# Nanobody design against ribosomal silencing factor RsfS

Target, RsfS from a Planctomycetota bacterium: MPDETPEPRRLNCSSRQLALYAAARMLDKGGEDVAVLALVPGTRIFDYIVLASGRSERQTTTLAAEVYHFCKRHQIPHRPVEGAQGWRVVDCFDVVVHAFTEEQRAYYDLDHLWSDAETLDLARELPLLPPVDDDEDTAG

Starting nanobody, numbered sequentially along the chain: EVQLVESGGGLVQAGGSLRLFCAASGFTLGDRAVAWLRQAPGKRREWVALIIGPTVTYYADSVKDRFTISRDNAKNTVSLQMNSLKPEDTAIYFCARTDKDRGLLWGQGTQVTVSS

Predicted complex (target, then binder):
């Protein structure tokens, strides 16, 4: 009996690690005010939300594309990039990633929607991430 | 003055459907994020569904494929269509939105009771 097996994740990482990898990628592309929020365990809509600001609508698109490309390269389940001008979303199911211009981030104000979420300490946690074989985007 | 008002709750048999409404008063919802949460007796409040912008939606695993969140900007409302209801869906349902000055803006809640 055939089944609809979800695409397996090639990179073996937890949802927490995936959120941190996404944050690191956006920081590397000049993302500002990058935050990772962990939602309270139990019945919830996703496990982590990653928020980042871009200095322009173009940078916002670049930040989301970097995360999308990372997910695609490593066979991490994800949906197509969504959003509107100045706001882009990469839905990786347990981890959702939002990139905004500063104006759109203030408008949507997702930073405050999660009053009981844990804000991860990126300065402490990013150095602990296992290295990822990224093939270094041999774009050339 | 600035309020969210939930409505549409009631008593329904298992397998039935209800549609809840979250109406904004004193401000325009627009494309702002709006969440539905619920709280059963003796339990903590839990997230049920979230809509951000015109089309980005998220659902708790326990309600996925049974509940649908949508927005109607012409009516200044967000709604939650609840199908295939189960006794464990019994709770007070709240809608919530962020508010820069107040943190979160909550409604008073609407009771949903699902009998077997």
């Amino acid at each position: 009996m055939p089944d609809e097996t979800p695409e397996p994740r090639r990179l073996n990482c937890s949802s927490r690690q995936l959120a941190l990898y996404a944050a690191a990628r956006m920081l590397d592309k000049g993302g500002e005010d990058v935050a990772v929020l962990a939602l309270v365990p139990g019945t919830r809509i996703f496990d982590y939300i990653v928020l980042a600001s871009g200095r322009s609508e173009r940078q916002t698109t670049t930040l989301a594309a970097e995360v999308y490309h990372f997910c695609k390269r490593h066979q991490i389940p994800h949906r197509p990039v969504e959003g509107a001008q100045g706001w882009r979303v990469v839905d990786c199911f347990d981890v959702v990633v939002h990139a905004f211009t500063e104006e759109q981030r203030a408008y949507y104000d997702l930073d405050h929607l999660w009053s009981d979420a844990e804000t991860l300490d990126l300065a402490r946690e990013l150095p602990l991430l296992p290295p990822v074989d990224d093939d270094e985007d041999t774009a050339g | 003055e600035v309020q969210l008002v939930e409505s549409g709750g009631g008593l329904v048999q298992a397998g039935g459907s209800l549609r809840l409404f979250c109406a904004a008063s004193g401000f325009t919802l627009g494309d702002r994020a709006v969440a539905w949460l619920r709280q059963a007796p003796g339990k903590r409040r839990e997230w049920v569904a979230l809509i951000i912008g015109p089309t980005v939606t998220y659902y708790a695993d326990s309600v996925k494929d049974r509940f649908t969140i949508s927005r109607d900007n012409a009516k200044n409302t967000v709604s939650l269509q609840m199908n295939s209801l189960k006794p464990e869906d019994t709770a007070i349902y709240f809608c919530a939105r962020t508010d820069k000055d107040r943190g979160l803006l909550w409604g008073q809640g609407t009771q949903v009771t699902v009998s077997s």

All structures and effects reported here came from computational prediction, not measurement.

Mutant 1. For L29→N (CDR1) with Y59→F (CDR2), tighter binding was computed than for the starting design. Before and after, position 29 only grazed target Y107, and position 59 only grazed target R44 and I45, so the contacts did not explain the gain. This mutant became the template, the best design so far and the base for further replacements.

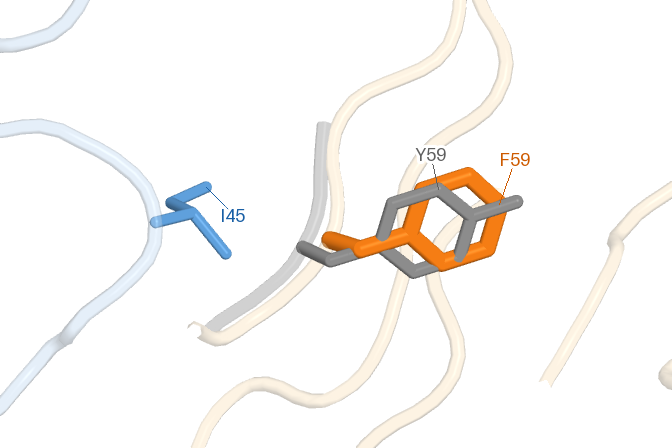
Y59→F beside target I45, with the old side chain in gray, the new one in orange and target residues in blue. In every panel, a dashed line is a polar contact in that particular model; the text counts only contacts that most of the models share.

Mutant 2. With R32→L (CDR1) and Y58→I (CDR2) in place, the nanobody was predicted to bind far worse than the template. R32 had rested against target Y107, while Y58 had lain against target F46 and V96 and hydrogen-bonded to H98. The mutant could not be placed reliably on the target. Isoleucine lacks both the ring and the hydroxyl, a plausible cost, though R32→L may have contributed.

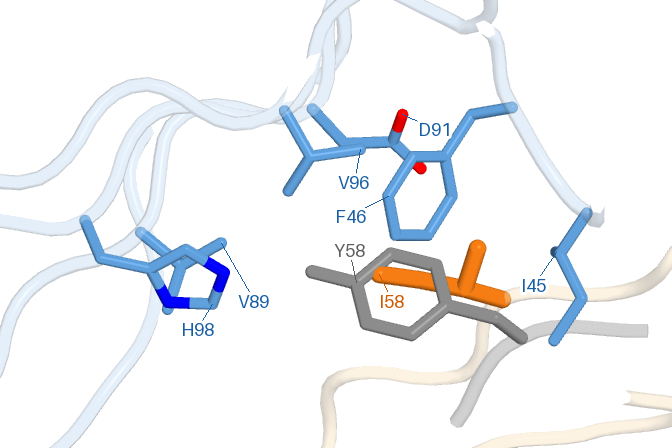
Y58→I with target I45, F46, V89, D91, V96 and H98.

Mutant 3. T98→Y with G103→T, both in CDR3, was likely a large setback. T98 had fitted against target D109 and L113, whereas G103 had no consistent partner. No dependable binding pose emerged. Tyrosine may have been too bulky for the space, or the loop may have needed glycine's flexibility.

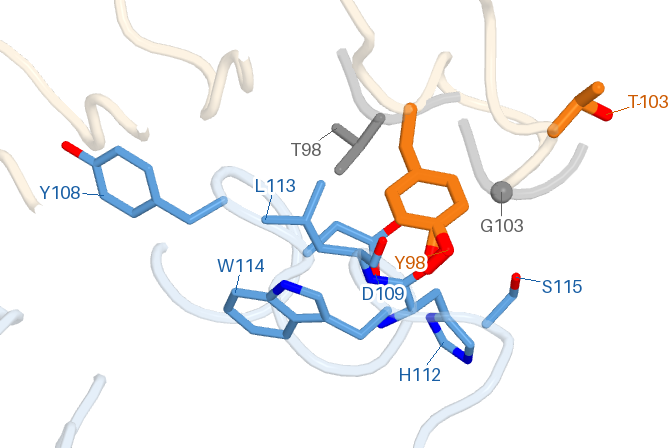
T98→Y and G103→T near target Y108, D109, H112 and L113.

Mutant 4. Predicted affinity with N29→K and F59→N fell far below the template's. Both positions stayed at the margin, and position 59 lost its light touch on target R44. Elsewhere, binder D31 gained a hydrogen bond to target Y107 and binder R32 a salt bridge to target D109, but binder Y58 lost its bond to target H98. The new polar contacts apparently did not compensate.

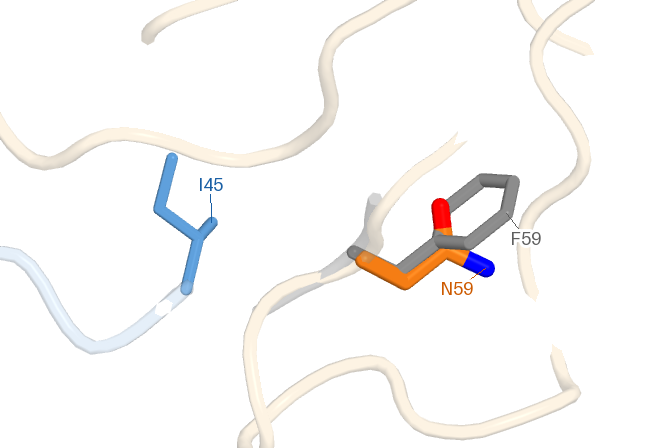
F59→N beside target I45.

Mutant 5. When D31→E (CDR1) and V56→I (CDR2) were introduced, modelled binding declined sharply. E31 still lay against target Y107 but lacked D31's backbone hydrogen bond to it. The larger I56 reached target V89 as well as W87, while binder W47 lost contact with target T43 and binder Y58 its bond to target H98. Lengthening these side chains may have shifted the fit.

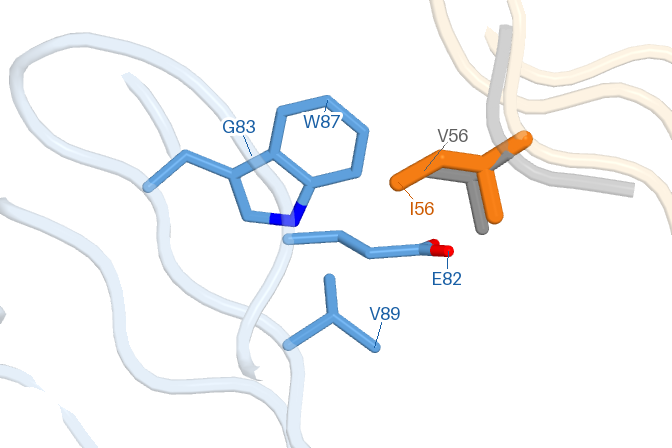
V56→I with target E82, G83, W87 and V89.

Mutant 6. The computation for N29→L with Y58→L gave much weaker binding, and the complex could not be modelled with confidence. L29 merely restored the starting residue at a marginal site, which made Y58→L the stronger suspect. Like isoleucine, leucine is hydrophobic but cannot hydrogen-bond to target H98.

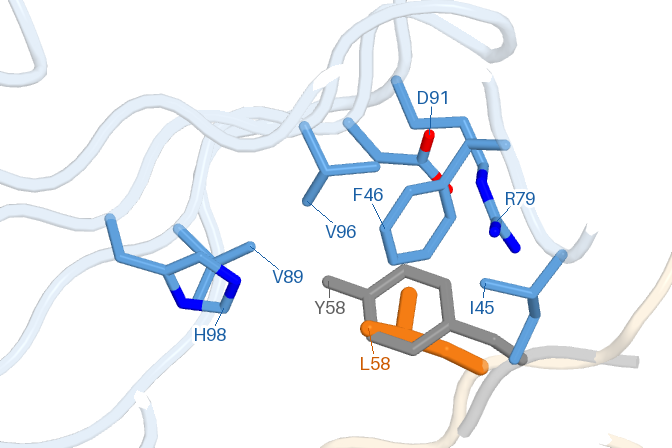
Y58→L with target I45, F46, V96 and H98 among its neighbors.

Mutant 7. Carrying R32→Y and L50→M (CDR2), the nanobody was predicted to bind worse than the template. Y32 kept the contact with target Y107, M50 kept those with target L113 and W114, and binder D31 added a hydrogen bond to Y107. The contacts offered no clear reason for the decline, although methionine's flexibility or the lost charge may have mattered.

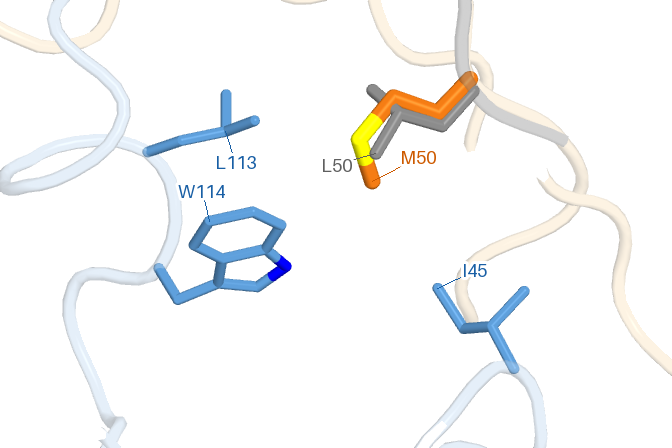
L50→M with target I45, L113 and W114.

Mutant 8. A33→I (CDR1) with I52→V (CDR2) was probably a major step back. I52 had nestled among the target's hydrophobic W87, Y108 and L110, and A33 had skimmed target Y108, L110 and L113. The mutant's placement was uncertain. Added bulk at 33 could have crowded this patch, and the shorter valine could have underfilled it.

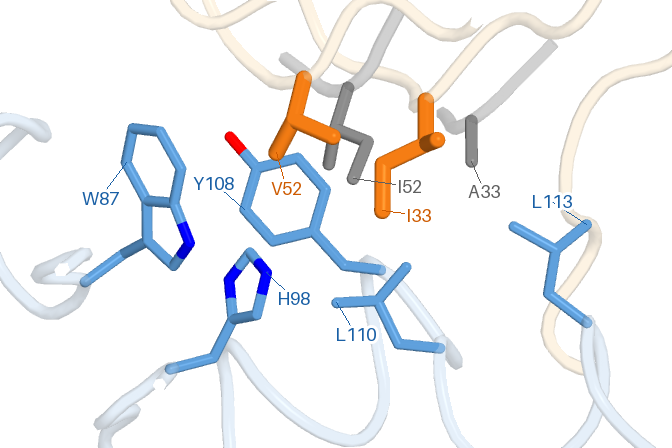
I52→V and A33→I with target W87, H98, Y108, L110 and L113.

Mutant 9. For G53→Y (CDR2) with Y58→K, expected affinity dropped steeply. G53 had only brushed target W87 and Y108, whereas Y53 pressed against G83 and W87. K58 kept target F46 but traded V96 and H98 for contact with I45, a salt bridge to D91 and a hydrogen bond to the F93 backbone. Binder D31, L50 and I52 lost contacts with target Y107, L113 and Y108, respectively, and gains elsewhere apparently could not offset this rearrangement.

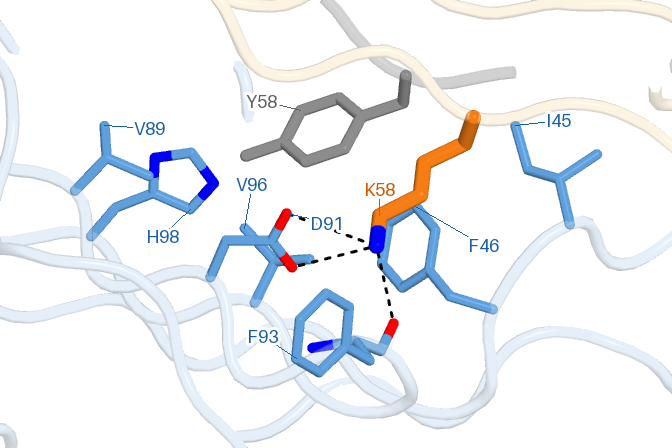
Y58→K with target I45, F46, D91, F93, V96 and H98.

Mutant 10. Once N29→L and V56→Y were added, predicted binding weakened greatly. Position 29 remained peripheral. Y56 kept target W87, reached V89 and hydrogen-bonded to D91. However, binder Y58 left target V96 and H98 to bond with the backbone of I45 and F93, suggesting that the new ring had displaced its neighbor.

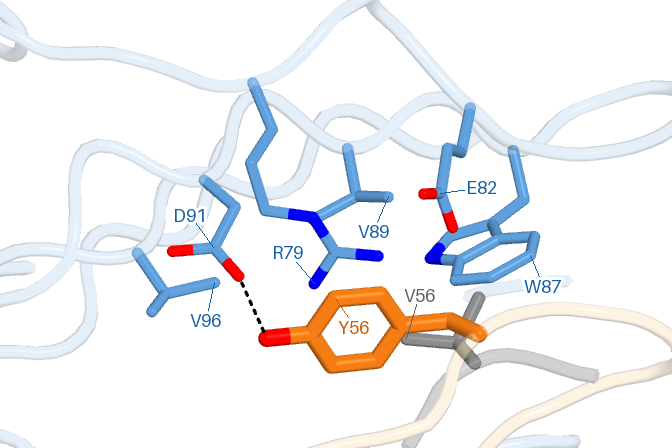
V56→Y with target W87, V89, D91 and V96.

Mutant 11. Weaker binding was computed for N29→L with D31→N. L29 still only grazed target Y107, and N31 kept the backbone hydrogen bond to that residue but no longer lay against it. Binder E46, L50 and Y58 gained contacts with target T43 or I45, while binder W47 lost T43 and binder D61 lost its backbone bond to target R44. Neither replacement could be singled out.

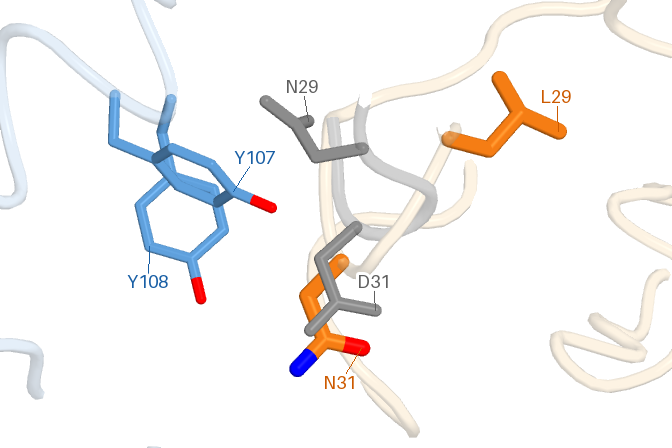
D31→N and N29→L with target Y107 and Y108.

Mutant 12. With D31→T and G103→Y, the nanobody was expected to bind far less well. T31 touched target Y107 and hydrogen-bonded to it by side chain instead of backbone, while Y103 found no lasting partner. Binder R102 gained a salt bridge to target D109 and contact with H112. Yet binder L50 and T98 both lost target L113, and binder Y58 lost its bond to target H98, which probably mattered more.

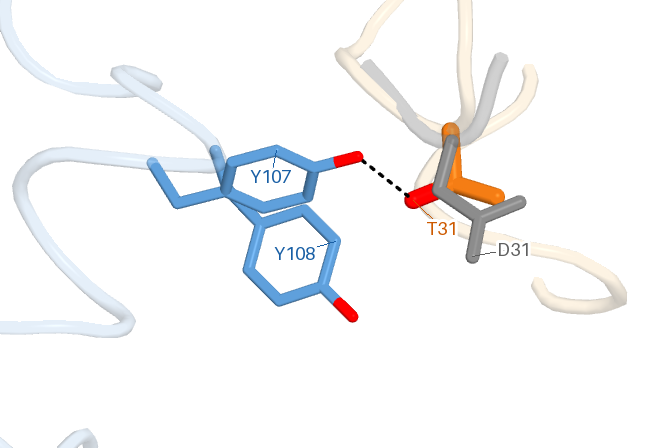
D31→T with target Y107 and Y108.

Mutant 13. F59→Y with K100→L (CDR3) was likely a setback. The restored Y59 made the same faint contacts with target R44 and I45. K100 had lightly touched target A106 and D109, but L100 had no steady contact. Leucine may have suited this partly charged edge poorly, or the reversion may have undone some of mutant 1's gain.

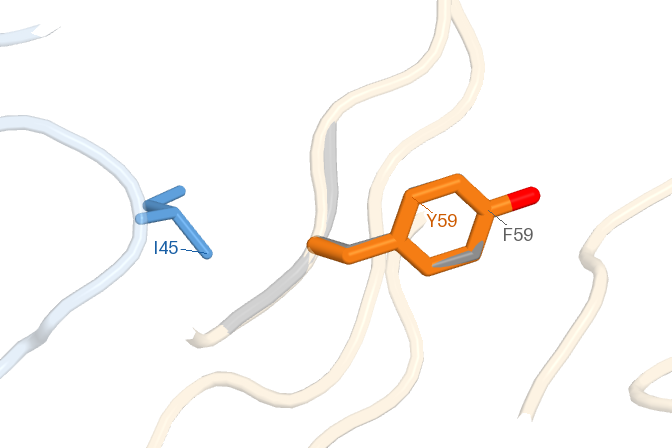
F59→Y beside target I45.

Mutant 14. With G30→D (CDR1) and K100→N, predicted affinity rose above the template's. Position 30 still just brushed target Y107, and position 100 target A106 and D109. Binder D31 gained a side-chain hydrogen bond to Y107, perhaps because CDR1 was better positioned. That bond had also appeared in mutants 4 and 7, so it was not sufficient by itself. This mutant became the template.

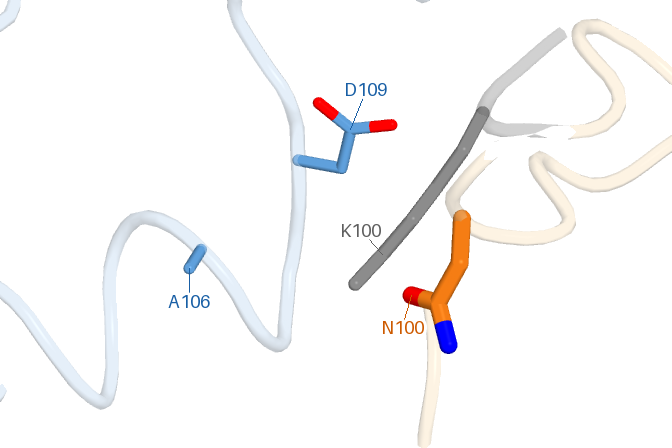
K100→N with target A106 and D109.

Mutant 15. When G53→D and T98→Y entered the new template, modelled binding fell heavily, and no trustworthy pose was found. G53 had sat at the edge of target W87 and Y108, an unpromising place for a charge. As in mutant 3, tyrosine may also have overfilled the space T98 had occupied against target D109 and L113.

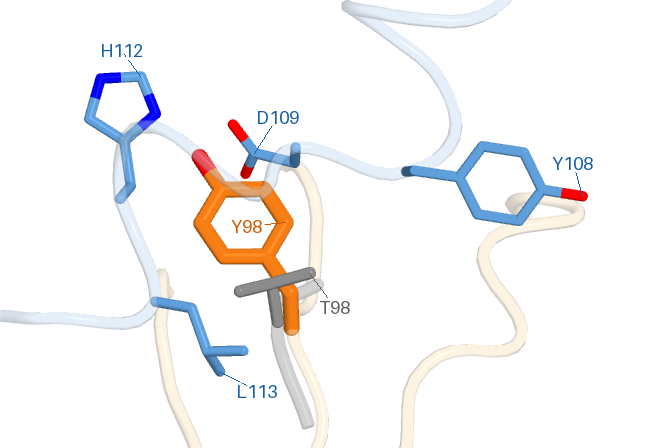
T98→Y, laid onto the earlier design's pose, with target Y108, D109, H112 and L113.

Mutant 16. D31→R with G53→R gave far weaker computed binding and no reliable placement. Template D31 had hydrogen-bonded to target Y107 and Y108, a geometry that the long, oppositely charged arginine was unlikely to reproduce. Tyrosine, aspartate and arginine at 53 had all accompanied large losses, hinting at little room beside target W87, though none was tested alone.

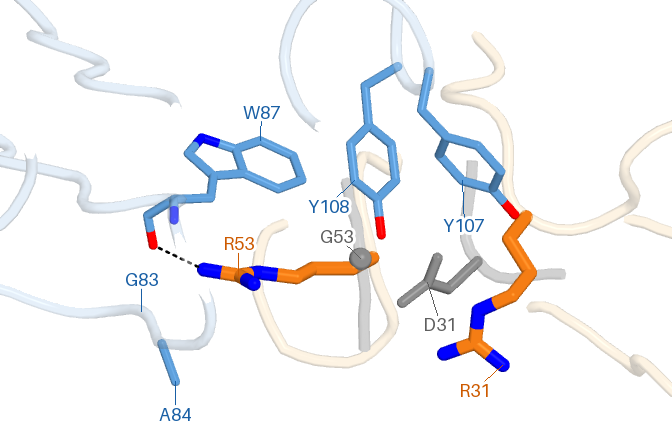
D31→R and G53→R with target G83, A84, W87, Y107 and Y108.

Mutant 17. With F59→I and T98→S, the nanobody was expected to bind about as well as before. I59 skimmed target R44 and I45 as F59 had. S98 only brushed target Y108, D109 and L113, where threonine had sat firmly against the last two. Position 98 thus seemed to tolerate a smaller side chain. The template was kept.

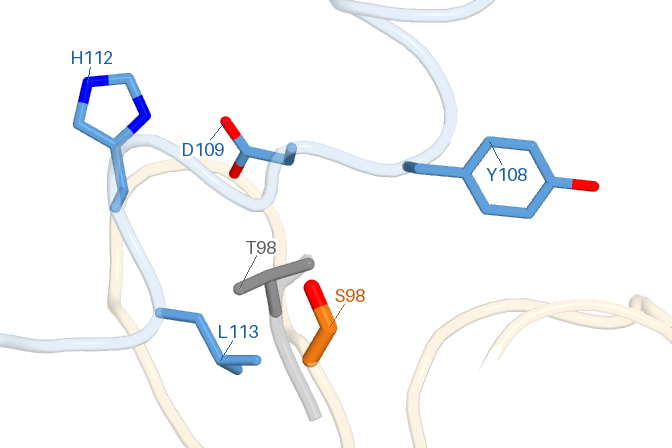
T98→S with target Y108, D109, H112 and L113.

Mutant 18. D31→N with I52→V was likely a severe setback. N31 lay against target Y107 but lost D31's hydrogen bonds to Y107 and Y108. V52 kept target W87, Y108 and L110, though with one carbon fewer. Binder N29 gained contact and a hydrogen bond with Y107, while binder R32 left that residue for a salt bridge to target D109. The lost bonds and a looser hydrophobic fit could both have contributed.

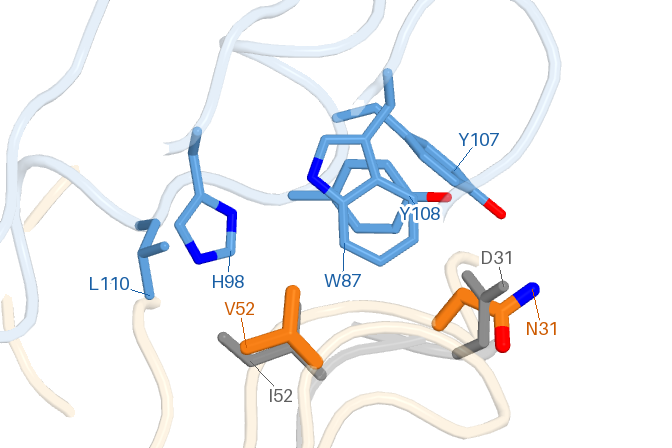
I52→V and D31→N with target W87, H98, Y107, Y108 and L110.

The best design overall was mutant 14, carrying L29→N, G30→D, Y59→F and K100→N. It had a confidently modelled interface and was predicted to bind far better than the start.

Final sequence: EVQLVESGGGLVQAGGSLRLFCAASGFTNDDRAVAWLRQAPGKRREWVALIIGPTVTYFADSVKDRFTISRDNAKNTVSLQMNSLKPEDTAIYFCARTDNDRGLLWGQGTQVTVSS

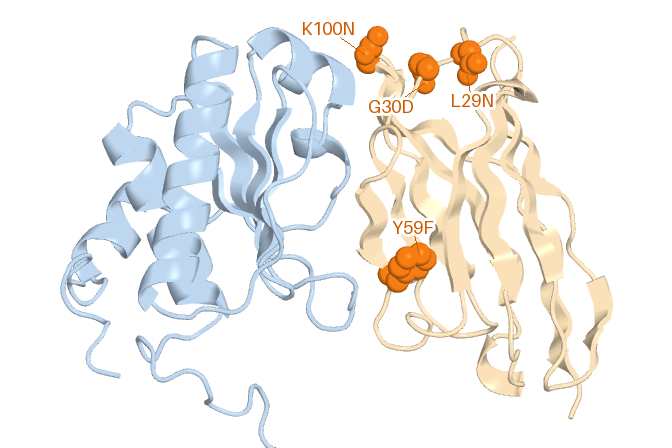
The final complex, with the target in pale blue, the binder in pale orange and side chains that differ from the start as orange spheres.

The predictions favored keeping the central contacts and varying the rim, where both gains arose. Binder position 58 appeared to need tyrosine, with its ring against target F46 and V96 and a hydrogen bond to H98. Every mutant that lost this bond fared far worse. Hydrophobic binder residues covered the target's nonpolar surface: W47 on I45, L113 and W114; L50 on L113 and W114; I52 on W87, Y108 and L110; V56 on W87; and L104 on L113. Aspartate was preferred at binder 31 for hydrogen bonds to target Y107 and Y108, with R32 resting on Y107 and a small threonine or serine at binder 98 beside target D109 and L113.

At the rim, the models favored small polar residues at binder 29, 30 and 100 and a nonpolar one at 59. They argued against added bulk at 33, 53, 56 and 98, shortening I52, replacing G103, and gaining salt bridges at the expense of existing contacts. Because every replacement was tested in a pair, these single-position preferences remain inferences.